# Mutating a nanobody against an MSMEG_6728 family protein

The target was an MSMEG_6728 family protein from Actinomycetes, possibly just one domain of it. The site was a largely helical surface and the loop that follows it, with charged side chains set among small nonpolar ones.

Target sequence: MQTFLPVPDLRASARALDSKRLGKQRIETLQIMRALTVPGYGWQHHPAVRMWRGYRPAVMAYQRETCDAWTDRGYADTCLEKTEAALALDPEDAAR

Starting nanobody (VHH): EVQLVESGGGLVQAGGSLRLSCVASGITKMSSNMAWYRQPPGNERDWVATILSTTTKYADSVKGRFTVSRDNAKNTLYLQMNSLEPEDTATYYCWDYSRVIWGQGTLVTVSS

Structure prediction before any mutation:
Amino acid sequence: MQTFLPVPDLRASARALDSKRLGKQRIETLQIMRALTVPGYGWQHHPAVRMWRGYRPAVMAYQRETCDAWTDRGYADTCLEKTEAALALDPEDAAR
Amino acid sequence: EVQLVESGGGLVQAGGSLRLSCVASGITKMSSNMAWYRQPPGNERDWVATILSTTTKYADSVKGRFTVSRDNAKNTLYLQMNSLEPEDTATYYCWDYSRVIWGQGTLVTVSS
Repeated sequence: MQTFLPVPDLRASARALDSKRLGKQRIETLQIMRALTVPGYGWQHHPAVRMWRGYRPAVMAYQRETCDAWTDRGYADTCLEKTEAALALDPEDAAR
Repeated sequence: EVQLVESGGGLVQAGGSLRLSCVASGITKMSSNMAWYRQPPGNERDWVATILSTTTKYADSVKGRFTVSRDNAKNTLYLQMNSLEPEDTATYYCWDYSRVIWGQGTLVTVSS
């Protein structure tokens, strides 16, 4: 399991990952956002989900950096839009 | 730097209409997923409406009265507000889900 521990510079953190890890990180970040916003999602006790509870804007900001790094390397990405849609499922807390 | 700038707020009588605009500057293309929020005086920021690439969603309190839309050619998000009530008085903010940024806000005051 890759770590999602927050770092002071989200852009630098995303771009330090090799492509295999970066690809996996985008998928895991989507799963964390779904666990935060979709009732009954299966990751609710996952350590990464607990770490990010209450920090949805930061999760989204990190996902933007990982997905931008991915596309800058020439890969196609669908995780960014899916993560945005997951964030939008609970709009009352989306900016918190 | 990317900024969201709201406009179109003002004083309006109950039952009236206003259209708010949110222009994204510093970029050529507004994000597909945007929202409107509002902050009534002395209260927390409340969600109003969300526009996603294929759907729109509204808070129950504004459903049927407010319509969110966008004009991609003008890089502008709109909120059409009809049948305004005094309870709609608030500072209205546009929100970019992807960039995680707020606009500065535009004040709407609805008098009875």

Residues are numbered sequentially along each chain, rather than by an antibody scheme. Nothing was measured experimentally: all structures and binding effects here are computational predictions.

In the starting model, the nanobody's CDR3 lay across the target's helices, from Pro57, Met60 and Arg64 to Glu84, Leu87 and Ala88. CDR1 also reached target Glu84, while framework residues met the target loop from Pro91 to Arg96. Each mutant carried one mutation in the running best, initially the starting nanobody, and was compared with it.

## The surface around target Ala88 and the nearby loop

L52F replaced a CDR2 leucine that rested against target Ala88. Its predicted effect on binding was detrimental. The mutant could not be placed on the target with confidence, perhaps because a broad, rigid ring fitted poorly where leucine had sufficed.

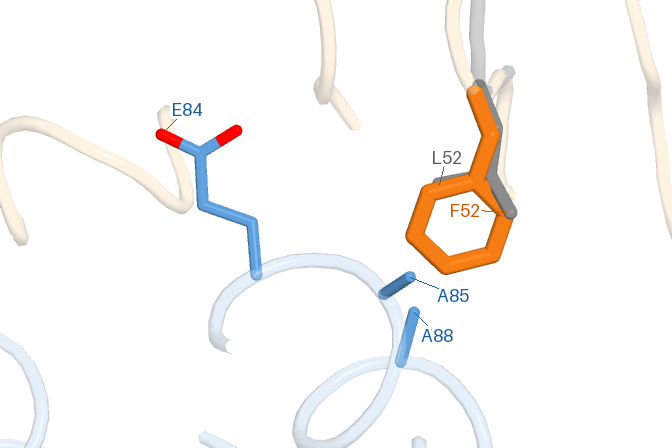
L52F laid onto the earlier design's pose near target Glu84, Ala85 and Ala88, with the old side chain gray, the new one orange and target residues blue. The close-ups each come from a single predicted structure, whose polar contacts are dashed; the text goes by what most predictions agree on, which may be fewer bonds.

Y97P removed a CDR3 tyrosine that covered target Leu87 and Ala88. The prediction was reduced binding, and no reliable pose emerged. Proline offers much less nonpolar surface and also restricts the backbone, so either lost packing or a distorted loop could have been responsible.

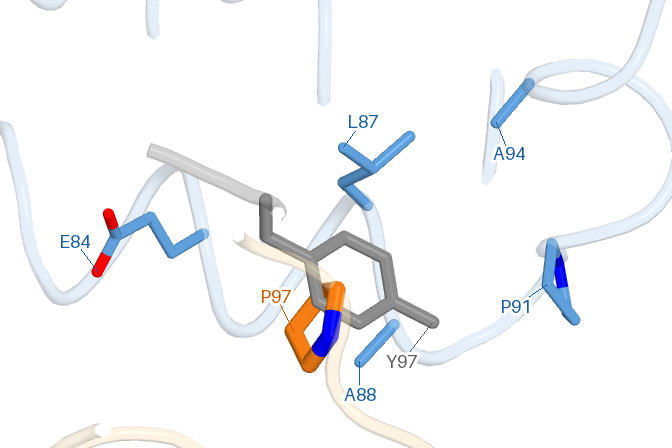
Y97P with target Glu84, Leu87, Ala88, Pro91 and Ala94.

T56I changed a CDR2 threonine that had no consistent contact with the target. The modeled complex suggested tighter binding, and this mutant became the running best. Isoleucine made no lasting contact either, so the contacts did not explain the gain.

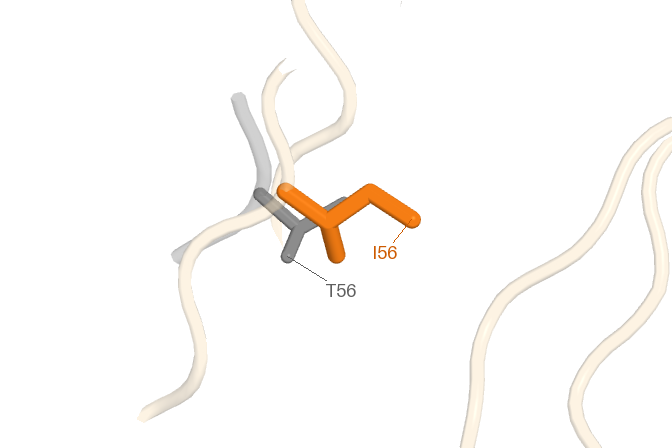
T56I, with no target residue close enough to be drawn.

T50Y altered another CDR2 threonine without a regular partner on the target. Much of the predicted affinity was lost as a result, and the binding pose became uncertain. Position 50 lay near target Ala88 and Pro91, where a tyrosine may have needed more room than was available.

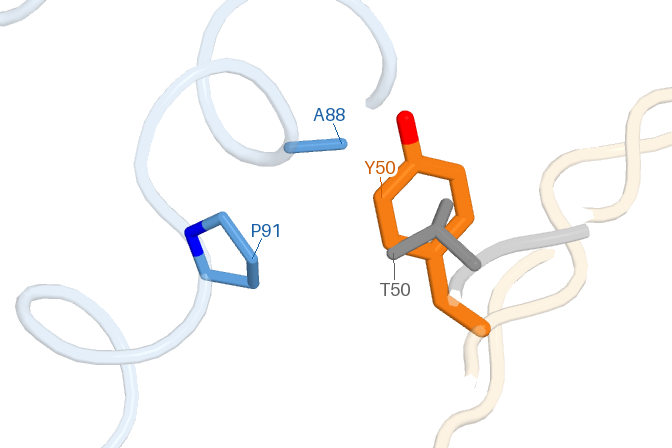
T50Y with target Ala88 and Pro91.

W95F shrank the CDR3 tryptophan that lay against target Ala95. The computed effect on binding was strongly detrimental, leaving no dependable model of the complex. Aromatic character alone was evidently not enough; the larger indole may have filled space at the interface or supported the base of CDR3.

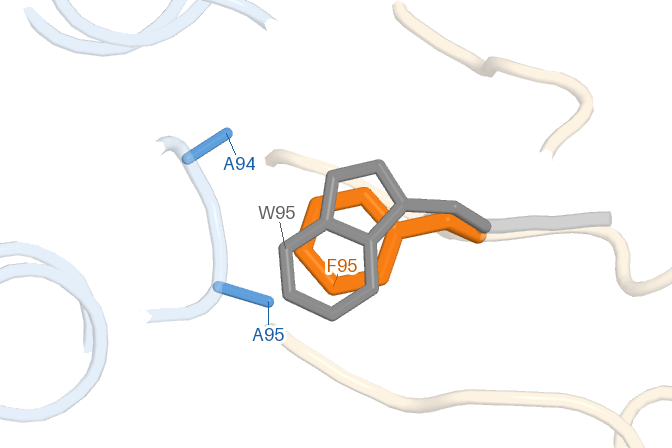
W95F with target Ala94 and Ala95.

## The charged patch at target Glu84 and Arg64

N33V replaced the CDR1 asparagine that hydrogen-bonded to target Glu84. The predicted call was greatly reduced binding, with no trustworthy pose. Valine's side chain cannot donate a hydrogen bond, so it probably deprived the carboxylate of a polar partner.

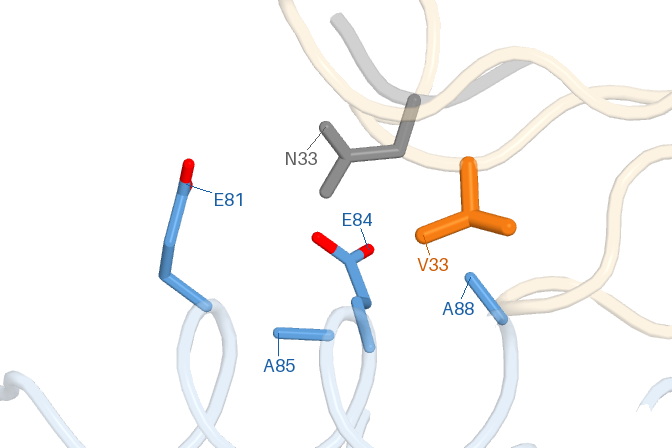
N33V with target Glu81, Glu84, Ala85 and Ala88.

S98Q lengthened a CDR3 serine that hydrogen-bonded to both Arg64 and Glu84 of the target. Modeling suggested much looser binding than in the running best and gave no convincing placement. Glutamine can also donate and accept hydrogen bonds, but its amide may have sat too far out to reproduce serine's bridge.

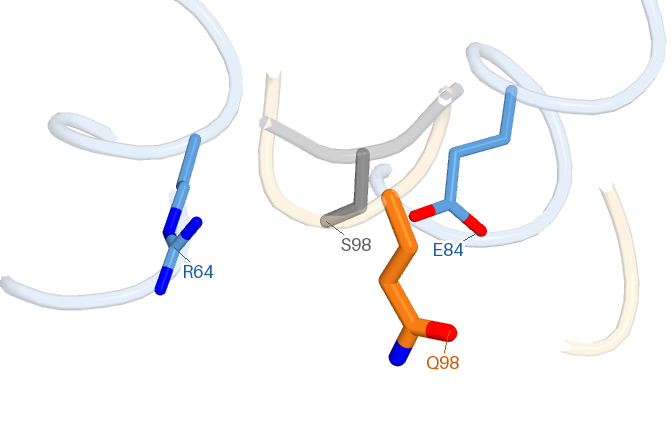
S98Q with target Arg64 and Glu84.

N33D gave the nanobody an acid in place of the amide bonded to target Glu84. Predicted affinity fell sharply, and the pose was again unresolved. Aspartate has nearly the shape of asparagine, but swaps a donor for a negative charge that would likely repel the glutamate. Together with valine, it pointed to a need for a hydrogen-bond donor here.

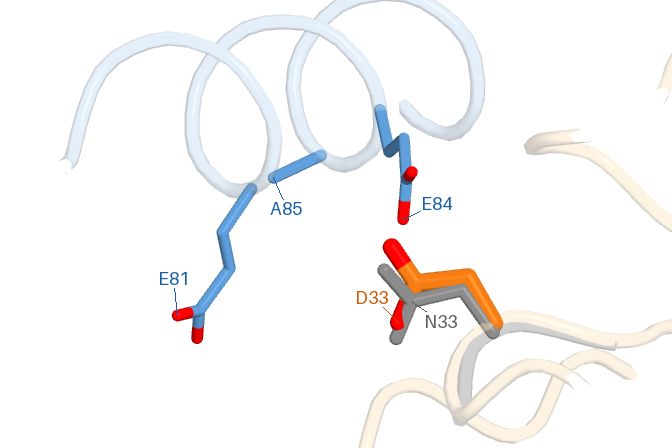
N33D laid onto the earlier design's pose near target Glu81, Glu84 and Ala85.

S98R put a long, basic side chain in place of the serine bridging target Arg64 and Glu84. The predicted effect on binding was favorable, and the mutation joined T56I in the running best. Arg98 formed a salt bridge with Glu84 and lay along target Arg64, Leu80 and Glu84.

Elsewhere on the nanobody, Asn33 settled against target Glu84 and Trp47 against target Glu92. Nanobody Arg99 gained a backbone hydrogen bond with target Arg64, and their positive charges were no longer close. The salt bridge, added packing and eased repulsion together probably outweighed the loss of serine's hydrogen bonds.

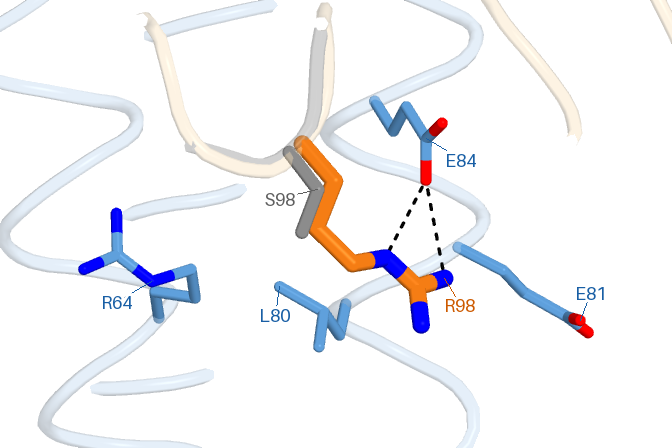
S98R with target Arg64, Leu80, Glu81 and Glu84.

R99N removed the charge from the CDR3 residue that now made that backbone hydrogen bond with target Arg64. The prediction was essentially unchanged binding, so the running best kept arginine. Asn99 only grazed Arg64. Nanobody Tyr37 gained packing against target Pro91, while Trp47, Trp95 and Val100 lost touch with target Glu92, Pro57 and Ala61, respectively. With the repulsion already eased, removing the charge may have had little to offer.

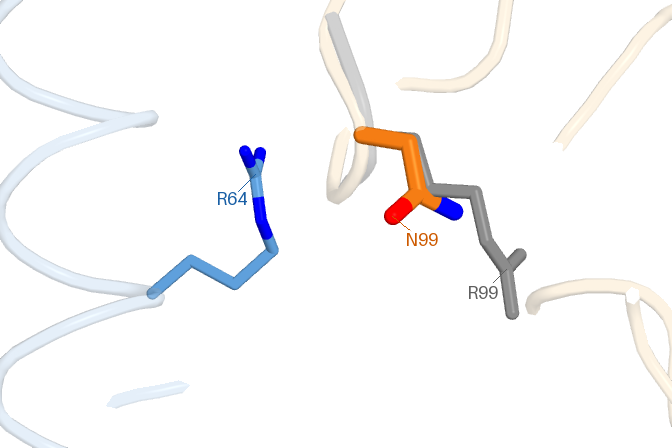
R99N with target Arg64.

## The helical face from target Pro57 to Ala88

R98K substituted lysine for the nanobody arginine that paired with target Glu84 and lay against Arg64 and Leu80. The model suggested far looser binding, and no well-defined pose was found. Positive charge alone therefore seemed insufficient. Arginine's flat guanidinium reaches farther, can engage both oxygens of a carboxylate and can stack against another arginine, none of which lysine mimics well.

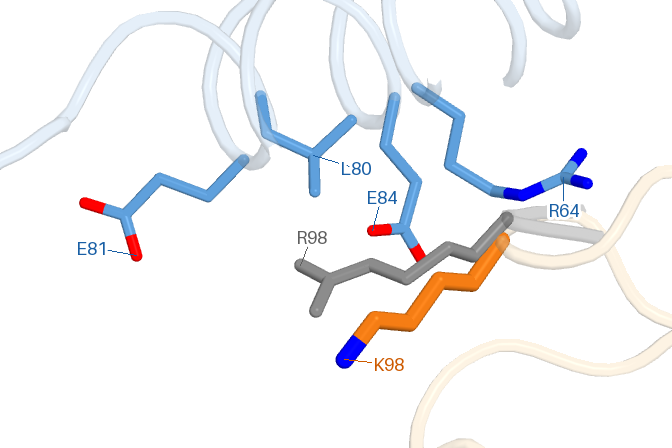
R98K laid onto the earlier design's pose near target Arg64, Leu80, Glu81 and Glu84.

L52R introduced a charge where the CDR2 leucine met target Ala88. A great deal of predicted affinity was lost, along with any reliable placement. Like phenylalanine, arginine is larger than leucine, and its charge was probably also ill suited to this nonpolar spot.

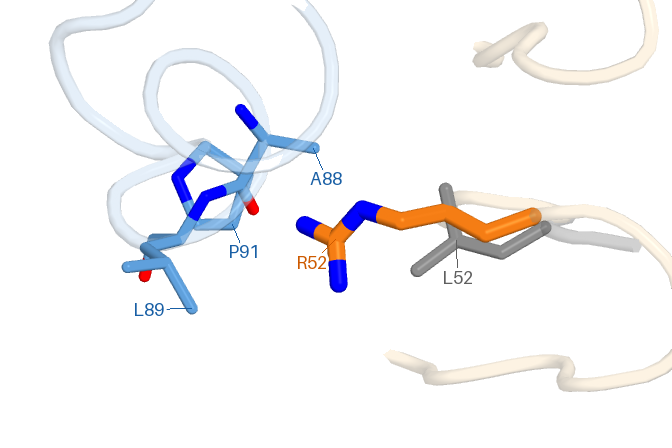
L52R laid onto the earlier design's pose near target Ala88, Leu89 and Pro91.

R98A cut back to a methyl group the side chain that spanned target Arg64, Leu80 and Glu84. Its modeled effect on binding was severely detrimental. Ala98 still touched Glu84 and made a backbone hydrogen bond with Arg64, but the salt bridge and the Leu80 contact were gone, and nanobody Trp95 lost contact with target Pro57. Most of arginine's contribution thus appeared to come from the outer part of its side chain.

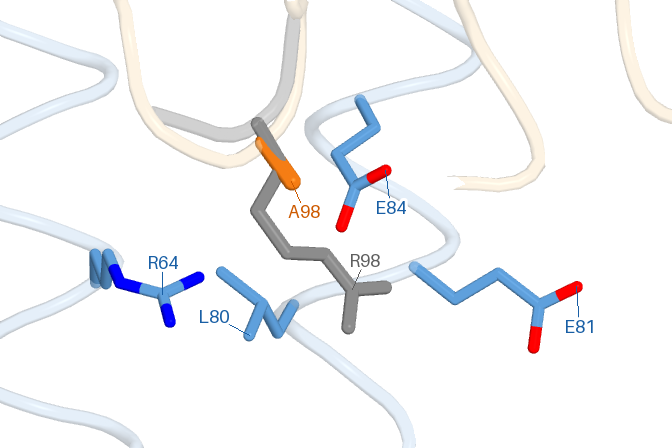
R98A with target Arg64, Leu80, Glu81 and Glu84.

I56Q changed the CDR2 isoleucine, which had no persistent target contact. The predicted call was enhanced binding, and glutamine was carried forward with Arg98 in the running best. Gln56 also stayed clear of the target, and nanobody Val100 lost its contact with target Ala61. Again the contacts offered no explanation. Since a nonpolar and then a polar residue had each improved the prediction, no simple chemical rule emerged.

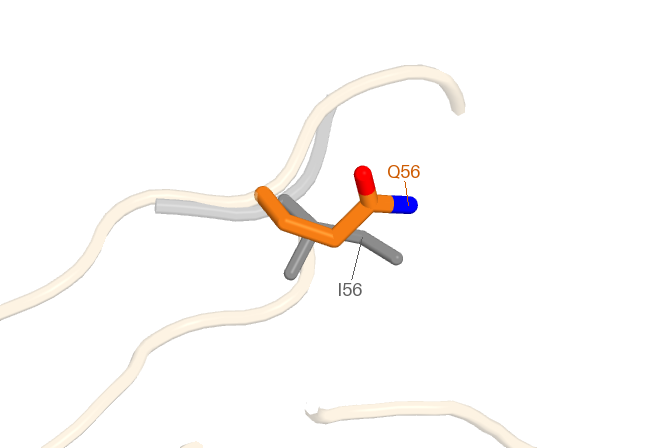
I56Q, with no target residue near enough to be shown.

V100F enlarged the CDR3 valine that nestled against target Pro57 and Met60. The modeled complex indicated much looser binding. Phe100 kept those contacts and extended to target Arg56, Leu87, Ala94 and Ala95, but nanobody Trp47 lost contact with target Glu92, and Trp102 with target Ala95. The ring may have wedged the framework away from the target loop, gaining local contacts at the expense of overall fit.

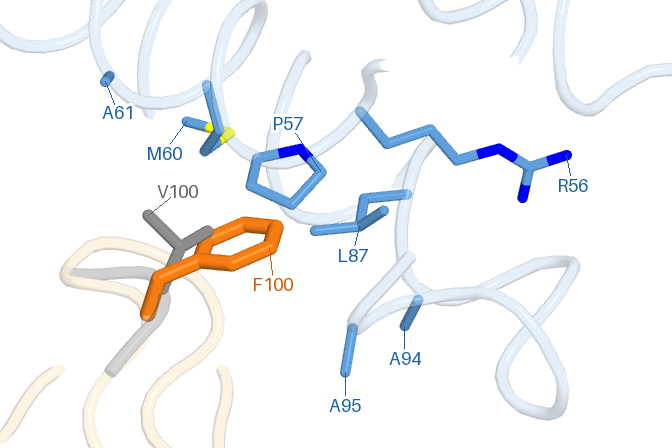
V100F with target Arg56, Pro57, Met60, Ala61, Leu87, Ala94 and Ala95.

R98S restored the original serine in place of the arginine salt-bridged to target Glu84. Predicted affinity dropped steeply. Ser98 touched and hydrogen-bonded to Glu84 but did not reach Leu80. Nanobody Leu52 picked up contact with target Ala88, while Arg99 moved back against target Arg64, bringing like charges together again. This reversal supported the idea that Arg98 helped both directly and by influencing how its neighbor sat.

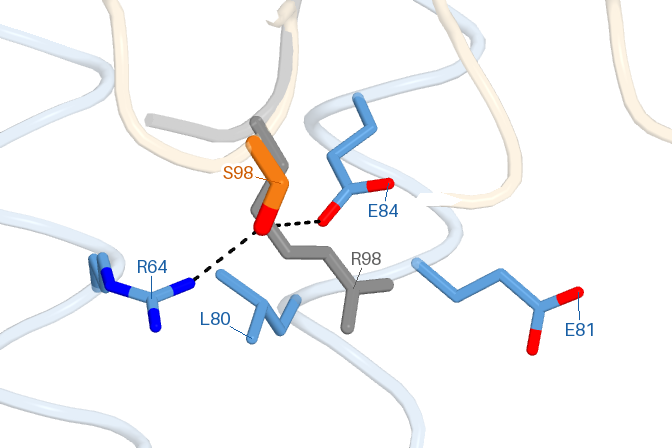
R98S with target Arg64, Leu80, Glu81 and Glu84.

V100Q placed a polar side chain where the nanobody's valine met target Pro57 and Met60. The expected effect on binding was strongly detrimental, and the complex could not be modeled with confidence. An amide would probably find few partners against those nonpolar residues. Taken with phenylalanine, this suggested a site suited to something both compact and hydrophobic.

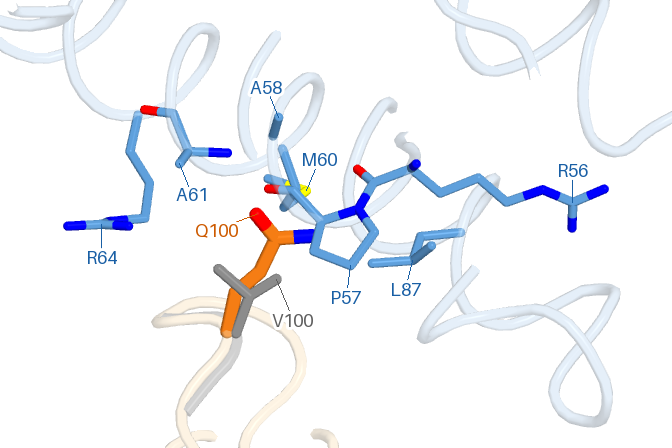
V100Q laid onto the earlier design's pose near target Arg56, Pro57, Ala58, Met60, Ala61, Arg64 and Leu87.

N33V was tested again, now alongside Gln56 and Arg98, where the CDR1 asparagine both hydrogen-bonded to target Glu84 and rested against it. The prediction was once more greatly reduced binding, without a credible pose. The salt bridge from Arg98 apparently could not stand in for the asparagine's hydrogen bond to the same glutamate.

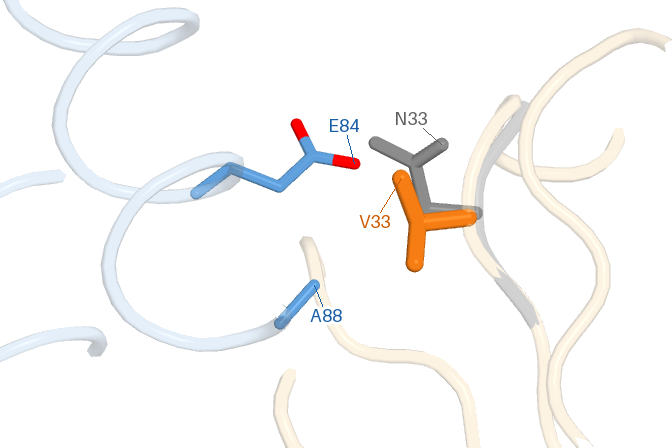
N33V laid onto the earlier design's pose near target Glu84 and Ala88.

## The whole interface

The best design overall was T56Q+S98R. It was predicted to bind far better than the starting nanobody, although its modeled interface was only moderately confident.

Best design: EVQLVESGGGLVQAGGSLRLSCVASGITKMSSNMAWYRQPPGNERDWVATILSTTQKYADSVKGRFTVSRDNAKNTLYLQMNSLEPEDTATYYCWDYRRVIWGQGTLVTVSS

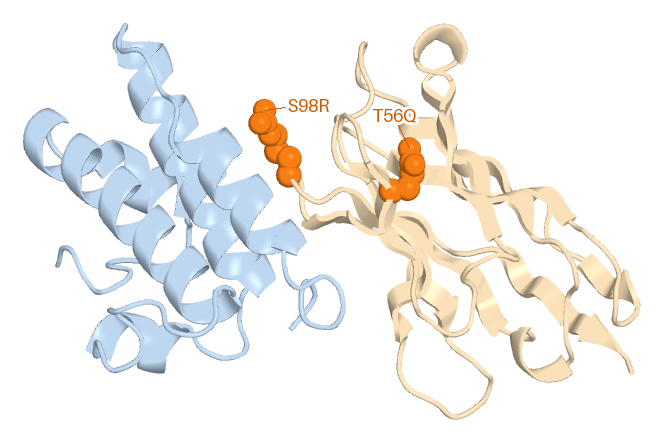
The whole final complex, with the target pale blue, the nanobody pale orange and the side chains that differ from the start as orange spheres.

The predictions favored an interface centered on target Glu84, met by a hydrogen-bond donor, asparagine, at nanobody position 33 and by arginine at 98, which also reached target Arg64 and Leu80. Around these they favored nonpolar side chains of the appropriate size: Val100 against target Pro57 and Met60, Tyr97 over target Leu87, Ala88 and Ala94, and Trp95 against target Ala95.

The framework held the target loop, with Tyr37 hydrogen-bonded to the backbone of target Pro91, Trp47 against Pro91 and Glu92, Glu44 paired with Arg96, and Trp102 against Ala95, though none of these nanobody residues was tested by mutation. Nanobody position 99 tolerated asparagine, and position 56 did best with glutamine for reasons the contacts did not reveal.

The changes to avoid, according to the predictions, were extra bulk at nanobody positions 50, 52 and 100, a polar group at 100, a smaller ring at 95, proline at 97, and an acidic or nonpolar residue at 33. At position 98, none of the alternatives tried matched arginine, not even lysine.